Biochemist: A tyrosine on a helix of the bacterial toxin RelE lies against this nanobody's CDR3 loop, with an exposed strand edge close by.
The target sequence: MKEKKFTIRFSNKAYHSFKRILQEWQHRVEEAISSLAQSPFYGKKMWGKFQAKRHLRVWPYRIIYEVKEKENLIYILNIAQRRSIGYKCFF
The starting nanobody: QVQLQESGGGLVQPGGSLRLSCAASGSISGIFRMGWYRQAPGKQRELVAAIFVSGSTNYADSVKGRFTISRDNAKNTVYLQMNSLKPEDTAVYYCTALVSEDQAIYWGQGTQVTVSS

A model of the two together, with the target as the first chain:
């Protein structure tokens, strides 16, 4: 059987954050996000509710995402740079 | 919903040139970024070049000075001009697009480029 591919979509917050990333780093972030289509659970689990959130590090950024298995969807919730956002980098 | 179609691949001698095209079709409402990745057998997919809605470009070090990415906004098409081709450029080349309205990443099916003496 052909392997089912996950679709990758961004929340509004994540999309706007992605657009503000320096171009040099945007391709690295995009490459890491795109690899999740084949390995959705690669990122480390985070503390959270019933719907487990995961994070993936692409220094100096962290990508917060959620796997919606029933929809074959990887939903990118946030992209944060730890140094400049205080305590919001994890949301 | 959005489909990307690559074309222009083929067999070429070292030192030769190819021009790849990638046309986006479907329900398109602005493209923030288009680009090309490549994957050789047994290797990970790697960035080749990207072009943003601003016109800014980004290239892998291995292709700088040899490859040029450009776009035609009216046709929603991106081009990769590949000059001074080397055997190490042999790979399947994939087009990618980040579509603004969808806030989603799309990939093409790939086109084979083979550089061989």
What holds them together?

Structural biologist: The binder's CDR3 pairs with target Ile8 and Phe10, backbone to backbone, while its Leu98 rests on target Phe10, Tyr15 and Phe18. CDR1, CDR2 and the framework cover the helical face. Every structure and effect here comes from comparing computed models, not from measurement. Numbering is sequential along each chain, without an antibody scheme.

Biochemist: The first step changes binder Asn58 to Ser in CDR2 and Ser100 to Trp in CDR3. Would that hurt its grip?

Structural biologist: Yes, predicted binding weakens. Asn58 only grazes target Gln23 and His27, and Ser100 only grazes Tyr15, yet the variant has no reliable placement. Tryptophan may be too bulky there, but either replacement could be responsible.

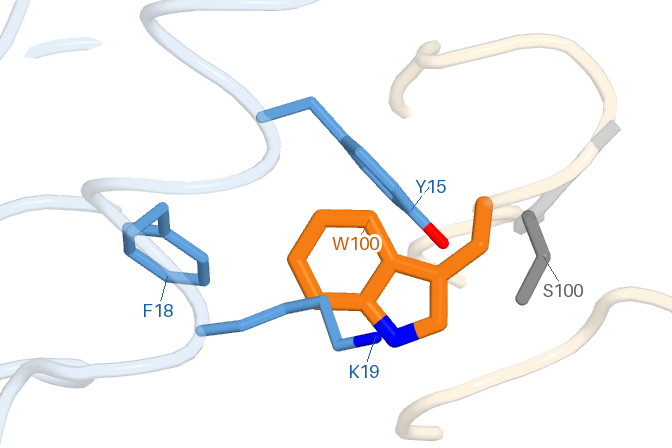
Ser100 to Trp beside target Tyr15, Phe18 and Lys19, with the old side chain gray, the new one orange and target residues blue. Dashes in these pictures mark polar contacts in a single prediction; a bond that most other predictions lack is treated as absent in the text.

Biochemist: True or false: Phe32 to Pro, in CDR1, binds less tightly than the starting design.

Structural biologist: False; predicted binding is roughly equal. The phenylalanine lies against target Phe18 and Lys19, whereas proline just brushes Tyr15. A new contact between binder Tyr37 and target Glu30 may compensate. The starting design remains the current lead.

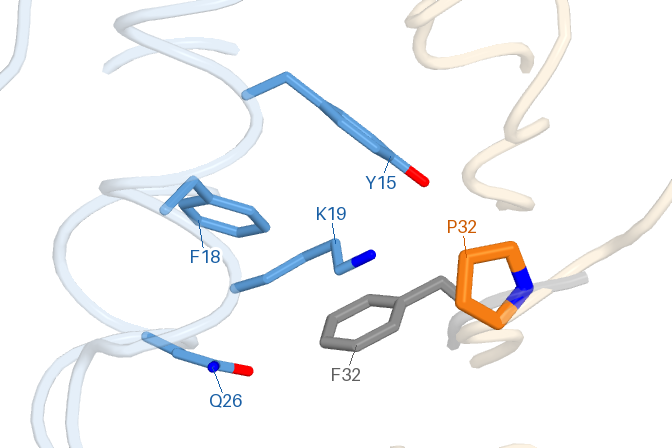
Phe32 to Pro near target Tyr15, Phe18, Lys19 and Gln26.

Biochemist: Gln103 to Gly, in CDR3: up, down or flat?

Structural biologist: Down, in the prediction. Gln103 hydrogen-bonds to the target's Phe10 backbone and Asn12, and leans on Tyr15. With glycine, no convincing complex forms, perhaps because it removes the side chain and loosens the paired backbone.

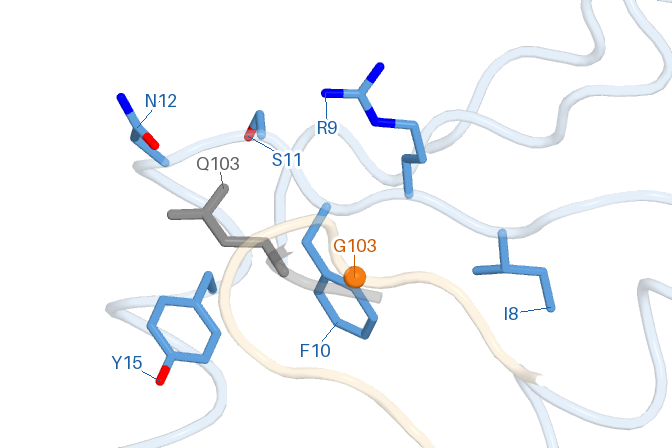
Gln103 to Gly with target Arg9, Phe10, Asn12 and Tyr15.

Biochemist: Does Gln103 to Arg improve binding, or is it a liability?

Structural biologist: It improves predicted binding greatly and becomes the current lead. Arginine keeps the bonds to the target's Phe10 backbone and, in place of the Asn12 hydrogen bond, stretches across Phe10, Ser11, Asn12 and Tyr15. Its length probably lets it cover more surface. Binder Phe52 also gains contact with target Phe18 and His27.

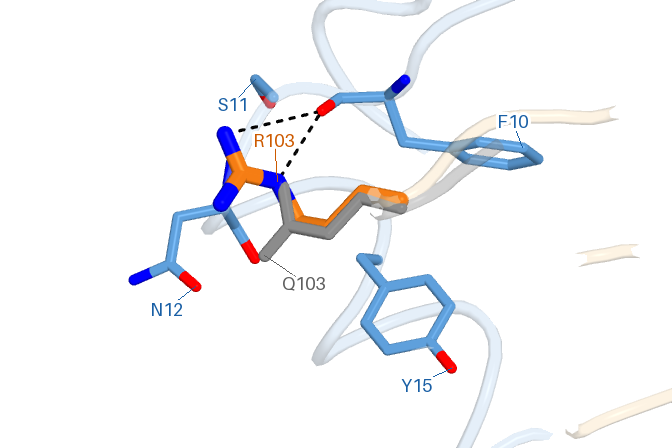
Gln103 to Arg with target Phe10, Ser11, Asn12 and Tyr15.

Biochemist: Would Ser56 to Gln, in CDR2, loosen the binder's hold?

Structural biologist: Yes, it is expected to. In the current lead, serine hydrogen-bonds to target Gln23 and His27, while glutamine merely skims Gln23. The longer chain seems unable to place its polar end as well, and binder Phe32 and Phe52 both slip off target Phe18.

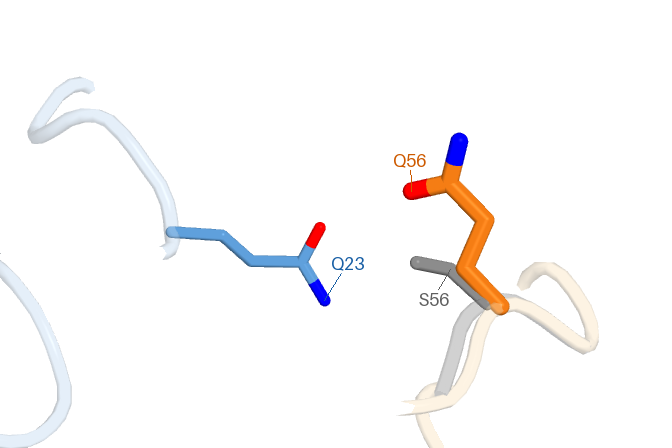
Ser56 to Gln near target Gln23, with the old binder laid onto the new pose.

Biochemist: True or false: Arg103 to Asp binds less tightly than the current lead.

Structural biologist: True, and the predicted loss is large. Arginine's spread from target Phe10 to Tyr15 gives way to an uncertain pose. Aspartate reverses the charge, but it is also short, and since neutral glutamine is tolerated, reach may matter more.

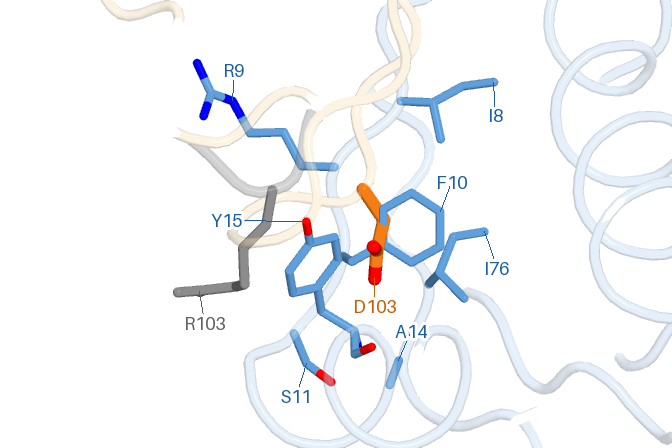
Arg103 to Asp near target Arg9, Phe10, Ser11 and Tyr15, with the variant laid onto the earlier design's pose.

Biochemist: Where does binding go after Asn58 to Thr: up, down or flat?

Structural biologist: The models say down. Asparagine now sits against target His27, whereas threonine hardly reaches it or Gln23. Binder Phe32 and Phe52 again leave target Phe18. A short, branched side chain may be the wrong shape here.

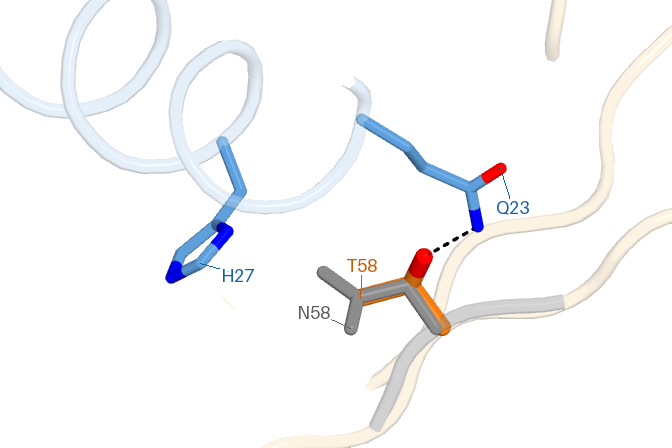
Asn58 to Thr near target Gln23 and His27, with the old binder laid onto the new pose.

Biochemist: Take Arg33 to Asn in CDR1 together with Ser100 to Tyr. Improvement or liability?

Structural biologist: A severe predicted liability. Arg33 forms a salt bridge with target Glu30, and in the current lead Ser100 hydrogen-bonds to target Tyr15. The variant finds no dependable pose. Both the lost charge and the added bulk are plausible causes, and this step cannot separate them.

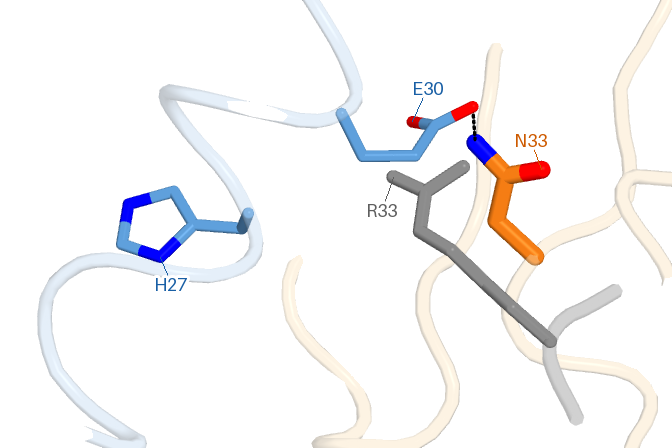
Arg33 to Asn near target His27 and Glu30.

Biochemist: Would Ile105 to Tyr, in CDR3, hurt the grip?

Structural biologist: Yes, predicted binding falls sharply. Tyrosine keeps isoleucine's backbone pairing with target Ile8 and its packing on Ile8 and Phe10, and even adds a hydrogen bond to Glu30. Those contacts don't explain the drop. The larger ring may shift the binder, whose Phe32 and Phe52 lose target Phe18.

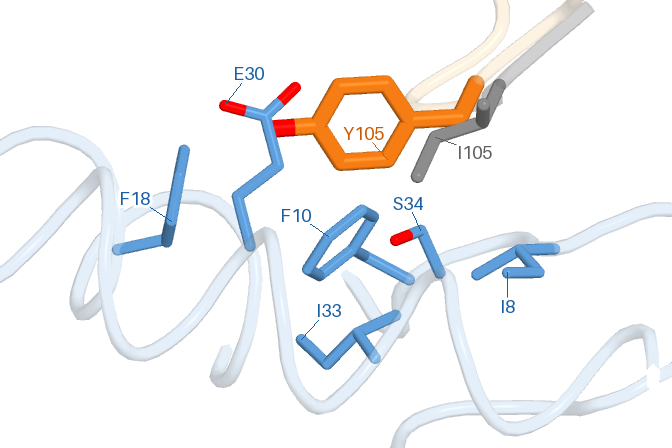
Ile105 to Tyr among target Ile8, Phe10, Phe18, Glu30 and Ser34.

Biochemist: True or false: Ser56 to Gly binds less tightly.

Structural biologist: True, as modelled. Without the hydroxyl, the bonds to target Gln23 and His27 disappear, and glycine makes no lasting contact. Together with the glutamine result, that suggests this position suits a small polar side chain.

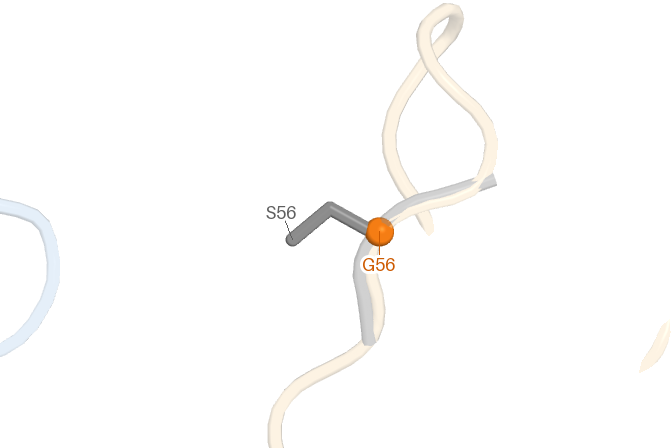
Ser56 to Gly, with the old binder laid onto the new pose and no target residue near enough to draw.

Biochemist: Up, down or flat for Ala50 to Tyr, in CDR2?

Structural biologist: Predicted binding goes down. Alanine scarcely meets target His27, while tyrosine presses against it and hydrogen-bonds to Glu30. However, neighbouring binder Phe52 loses target Phe18 and His27, and Phe32 loses Phe18. The ring may make its contacts at its neighbours' expense.

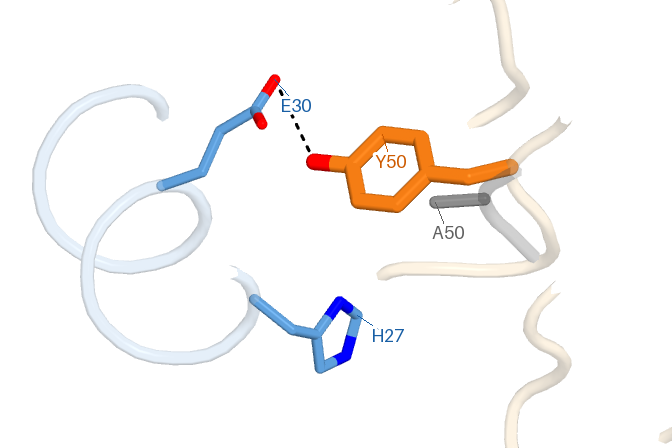
Ala50 to Tyr with target His27 and Glu30.

Biochemist: Do Ser100 to Asn and Ile105 to Gly together help, or are they a liability?

Structural biologist: They are a major liability in the prediction. The serine bonds to target Tyr15 and the isoleucine anchors on Ile8 and Phe10; with both replaced, the binder cannot be placed with confidence. Glycine would remove hydrophobic packing and make the strand floppier, though asparagine may share the blame.

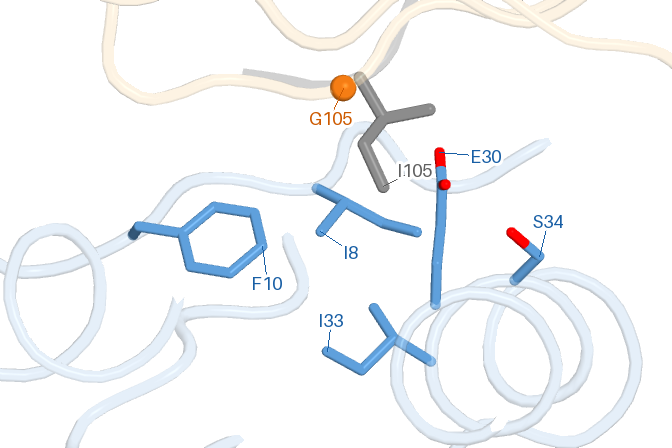
Ile105 to Gly near target Ile8, Phe10, Glu30 and Ser34.

Biochemist: Would Phe52 to Leu in CDR2, with Tyr106 to Ser in CDR3, weaken the hold?

Structural biologist: No, predicted binding holds steady, and the current lead stays. Leucine trades the ring's contacts with target Phe18, Gln26 and His27 for Gln23, while binder Arg33 takes up Phe18 and Gln26, possibly making up the difference. Tyr106 only brushes target Arg9, so serine has little contact to lose.

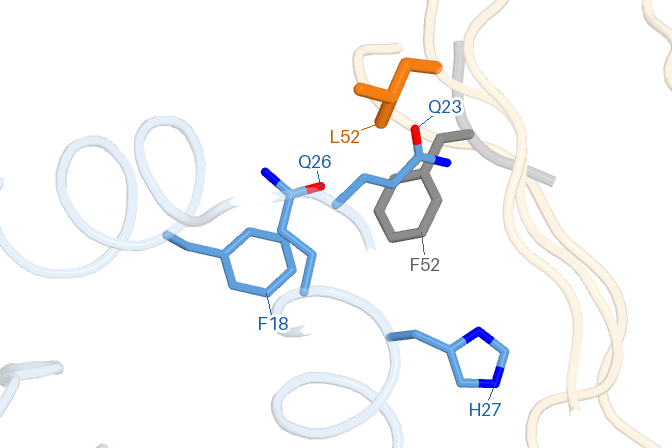
Phe52 to Leu with target Phe18, Gln23, Gln26 and His27.

Biochemist: True or false: Ala104 to Leu, in CDR3, binds less tightly.

Structural biologist: True, by prediction. Alanine touches target Arg9, and leucine reaches both Arg9 and Thr7 along the strand, while binder Phe52 loses target Phe18 and His27. The contacts alone give no clear reason for the decline.

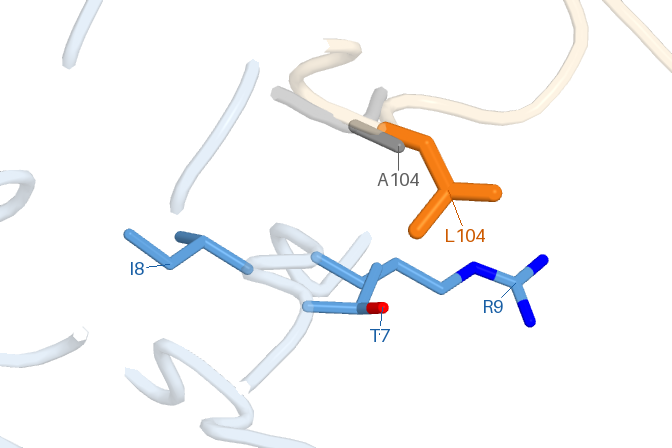
Ala104 to Leu against target Thr7, Ile8 and Arg9.

Biochemist: Phe32 to Ile plus Phe52 to Ile: up, down or flat?

Structural biologist: Far down, in the models. Ile32 meets target Tyr15 instead of Phe18 and Lys19, and Ile52 meets Gln23 instead of Phe18, Gln26 and His27. Binder Leu98 also loses target Tyr15, and Ser100 loses its hydrogen bond there. Each ring is dispensable in another variant, so the cause may be losing both, or isoleucine's shape.

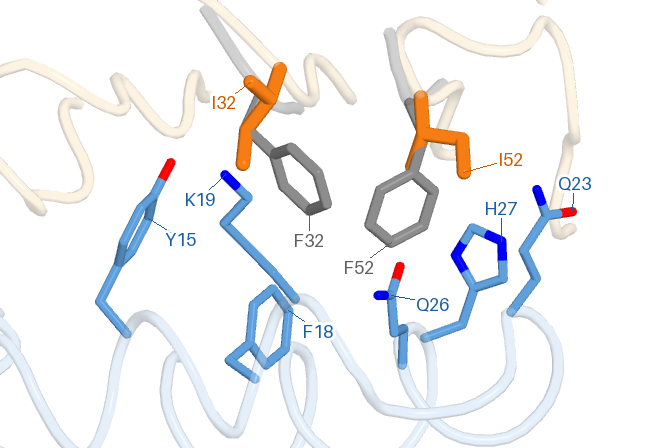
Phe32 to Ile and Phe52 to Ile with target Tyr15, Phe18, Lys19, Gln23, Gln26 and His27.

Biochemist: Is Asn58 to Gln an improvement or a liability?

Structural biologist: A predicted liability. The amide is retained, but the packing on target His27 fades to a light touch on it and Gln23. With threonine also falling short, asparagine's particular length and shape appear to matter.

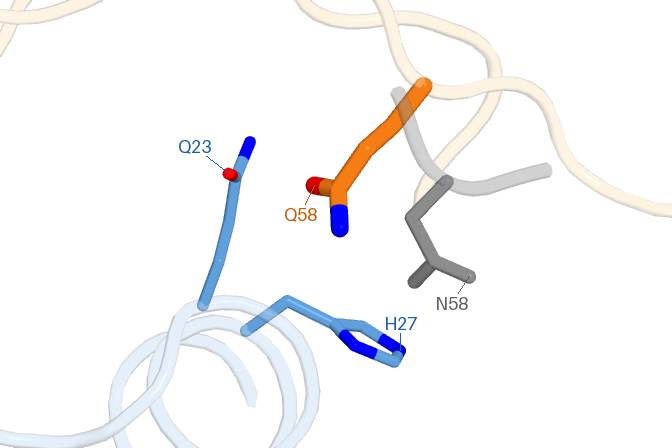
Asn58 to Gln near target Gln23 and His27.

Biochemist: Would Arg103 to Ala hurt binding?

Structural biologist: Yes, the expected loss is severe. Alanine cannot span target Phe10 through Tyr15 as arginine does, and no trustworthy pose emerges. It could still offer the backbone hydrogen bond in principle, so the long side chain seems to be what holds this segment in place.

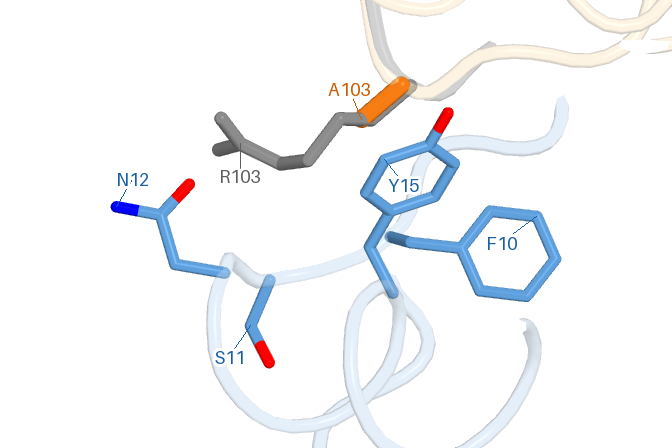
Arg103 to Ala with target Phe10, Ser11, Asn12 and Tyr15.

Biochemist: True or false: Ala104 to Ile binds less tightly than the current lead.

Structural biologist: False; it is predicted to bind more tightly and becomes the current lead. Like leucine, it adds target Thr7 to alanine's contact with Arg9, and binder Phe52 loses the same contacts. Here binder Phe32 also gains target Tyr15. Isoleucine branches next to the backbone, which favors a strand conformation and may explain why the two isomers differ.

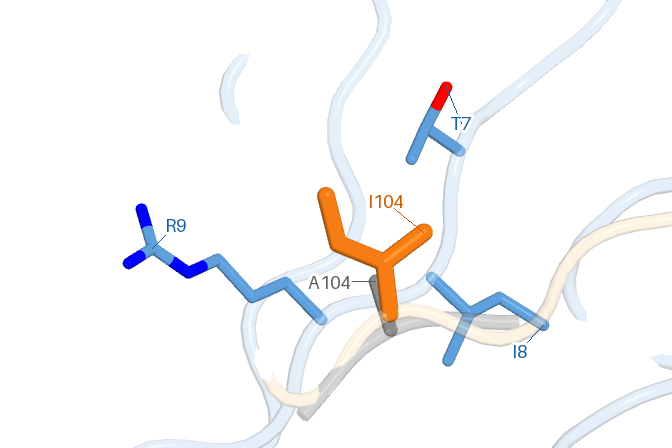
Ala104 to Ile against target Thr7, Ile8 and Arg9.

Biochemist: Up, down or flat after Phe32 to Tyr with Phe52 to Asn?

Structural biologist: Up, in the prediction, and both are carried forward. Tyr32 keeps the ring's contacts with target Tyr15, Phe18 and Lys19 and adds a hydrogen bond to Gln26. Asn52 exchanges packing on Gln23 and Gln26 for a hydrogen bond to Gln26, which binder Arg33 now bonds as well. Surrounding that amide with polar partners probably helps, though neither replacement can be credited alone.

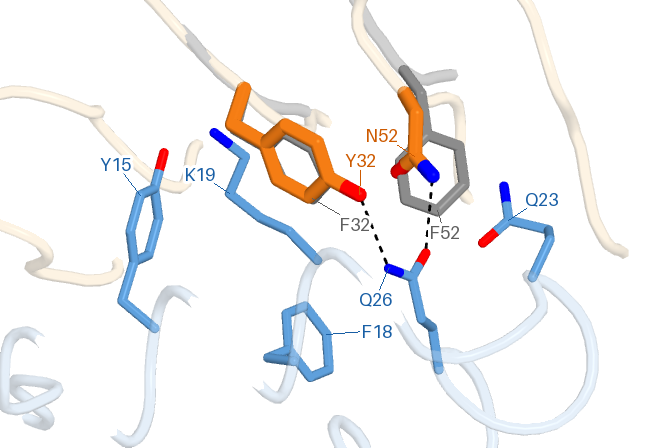
Phe32 to Tyr and Phe52 to Asn with target Tyr15, Phe18, Lys19, Gln23 and Gln26.

Biochemist: Which design comes out best overall?

Structural biologist: The one carrying Tyr32, Asn52, Arg103 and Ile104. Its modelled interface is confident, and its predicted binding is far better than at the start.
Its sequence: QVQLQESGGGLVQPGGSLRLSCAASGSISGIYRMGWYRQAPGKQRELVAAINVSGSTNYADSVKGRFTISRDNAKNTVYLQMNSLKPEDTAVYYCTALVSEDRIIYWGQGTQVTVSS

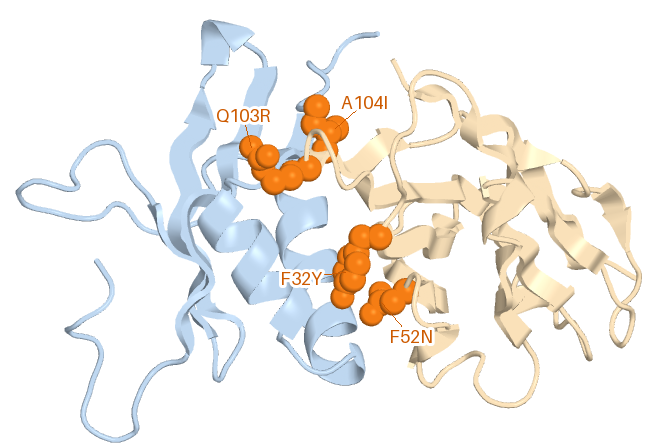
The whole final complex, target pale blue and binder pale orange, with side chains that differ from the start as orange spheres.

Biochemist: So what does this target want from a binder?

Structural biologist: The predictions favor a CDR3 that pairs with the target's strand at Ile8 and Phe10. Binder position 103 needs a long side chain reaching Tyr15, with arginine preferred despite the like charge of target Arg9 nearby. Isoleucine suits both 104, over target Thr7 and Arg9, and 105, against Phe10, while Leu98 covers the target's aromatic cluster.

On the helical face, they favor binder Tyr32 and Asn52 together around target Gln26, Arg33 paired with target Glu30, and compact polar Ser56 and Asn58 facing target Gln23 and His27. They argue against short residues at binder position 103, leucine at 104, tyrosine at 50 or 105, and isoleucine at both 32 and 52. Ser100 is prudent to keep, although it is only ever replaced in combination. Extra contacts from a bigger side chain are no guarantee of better predicted binding here.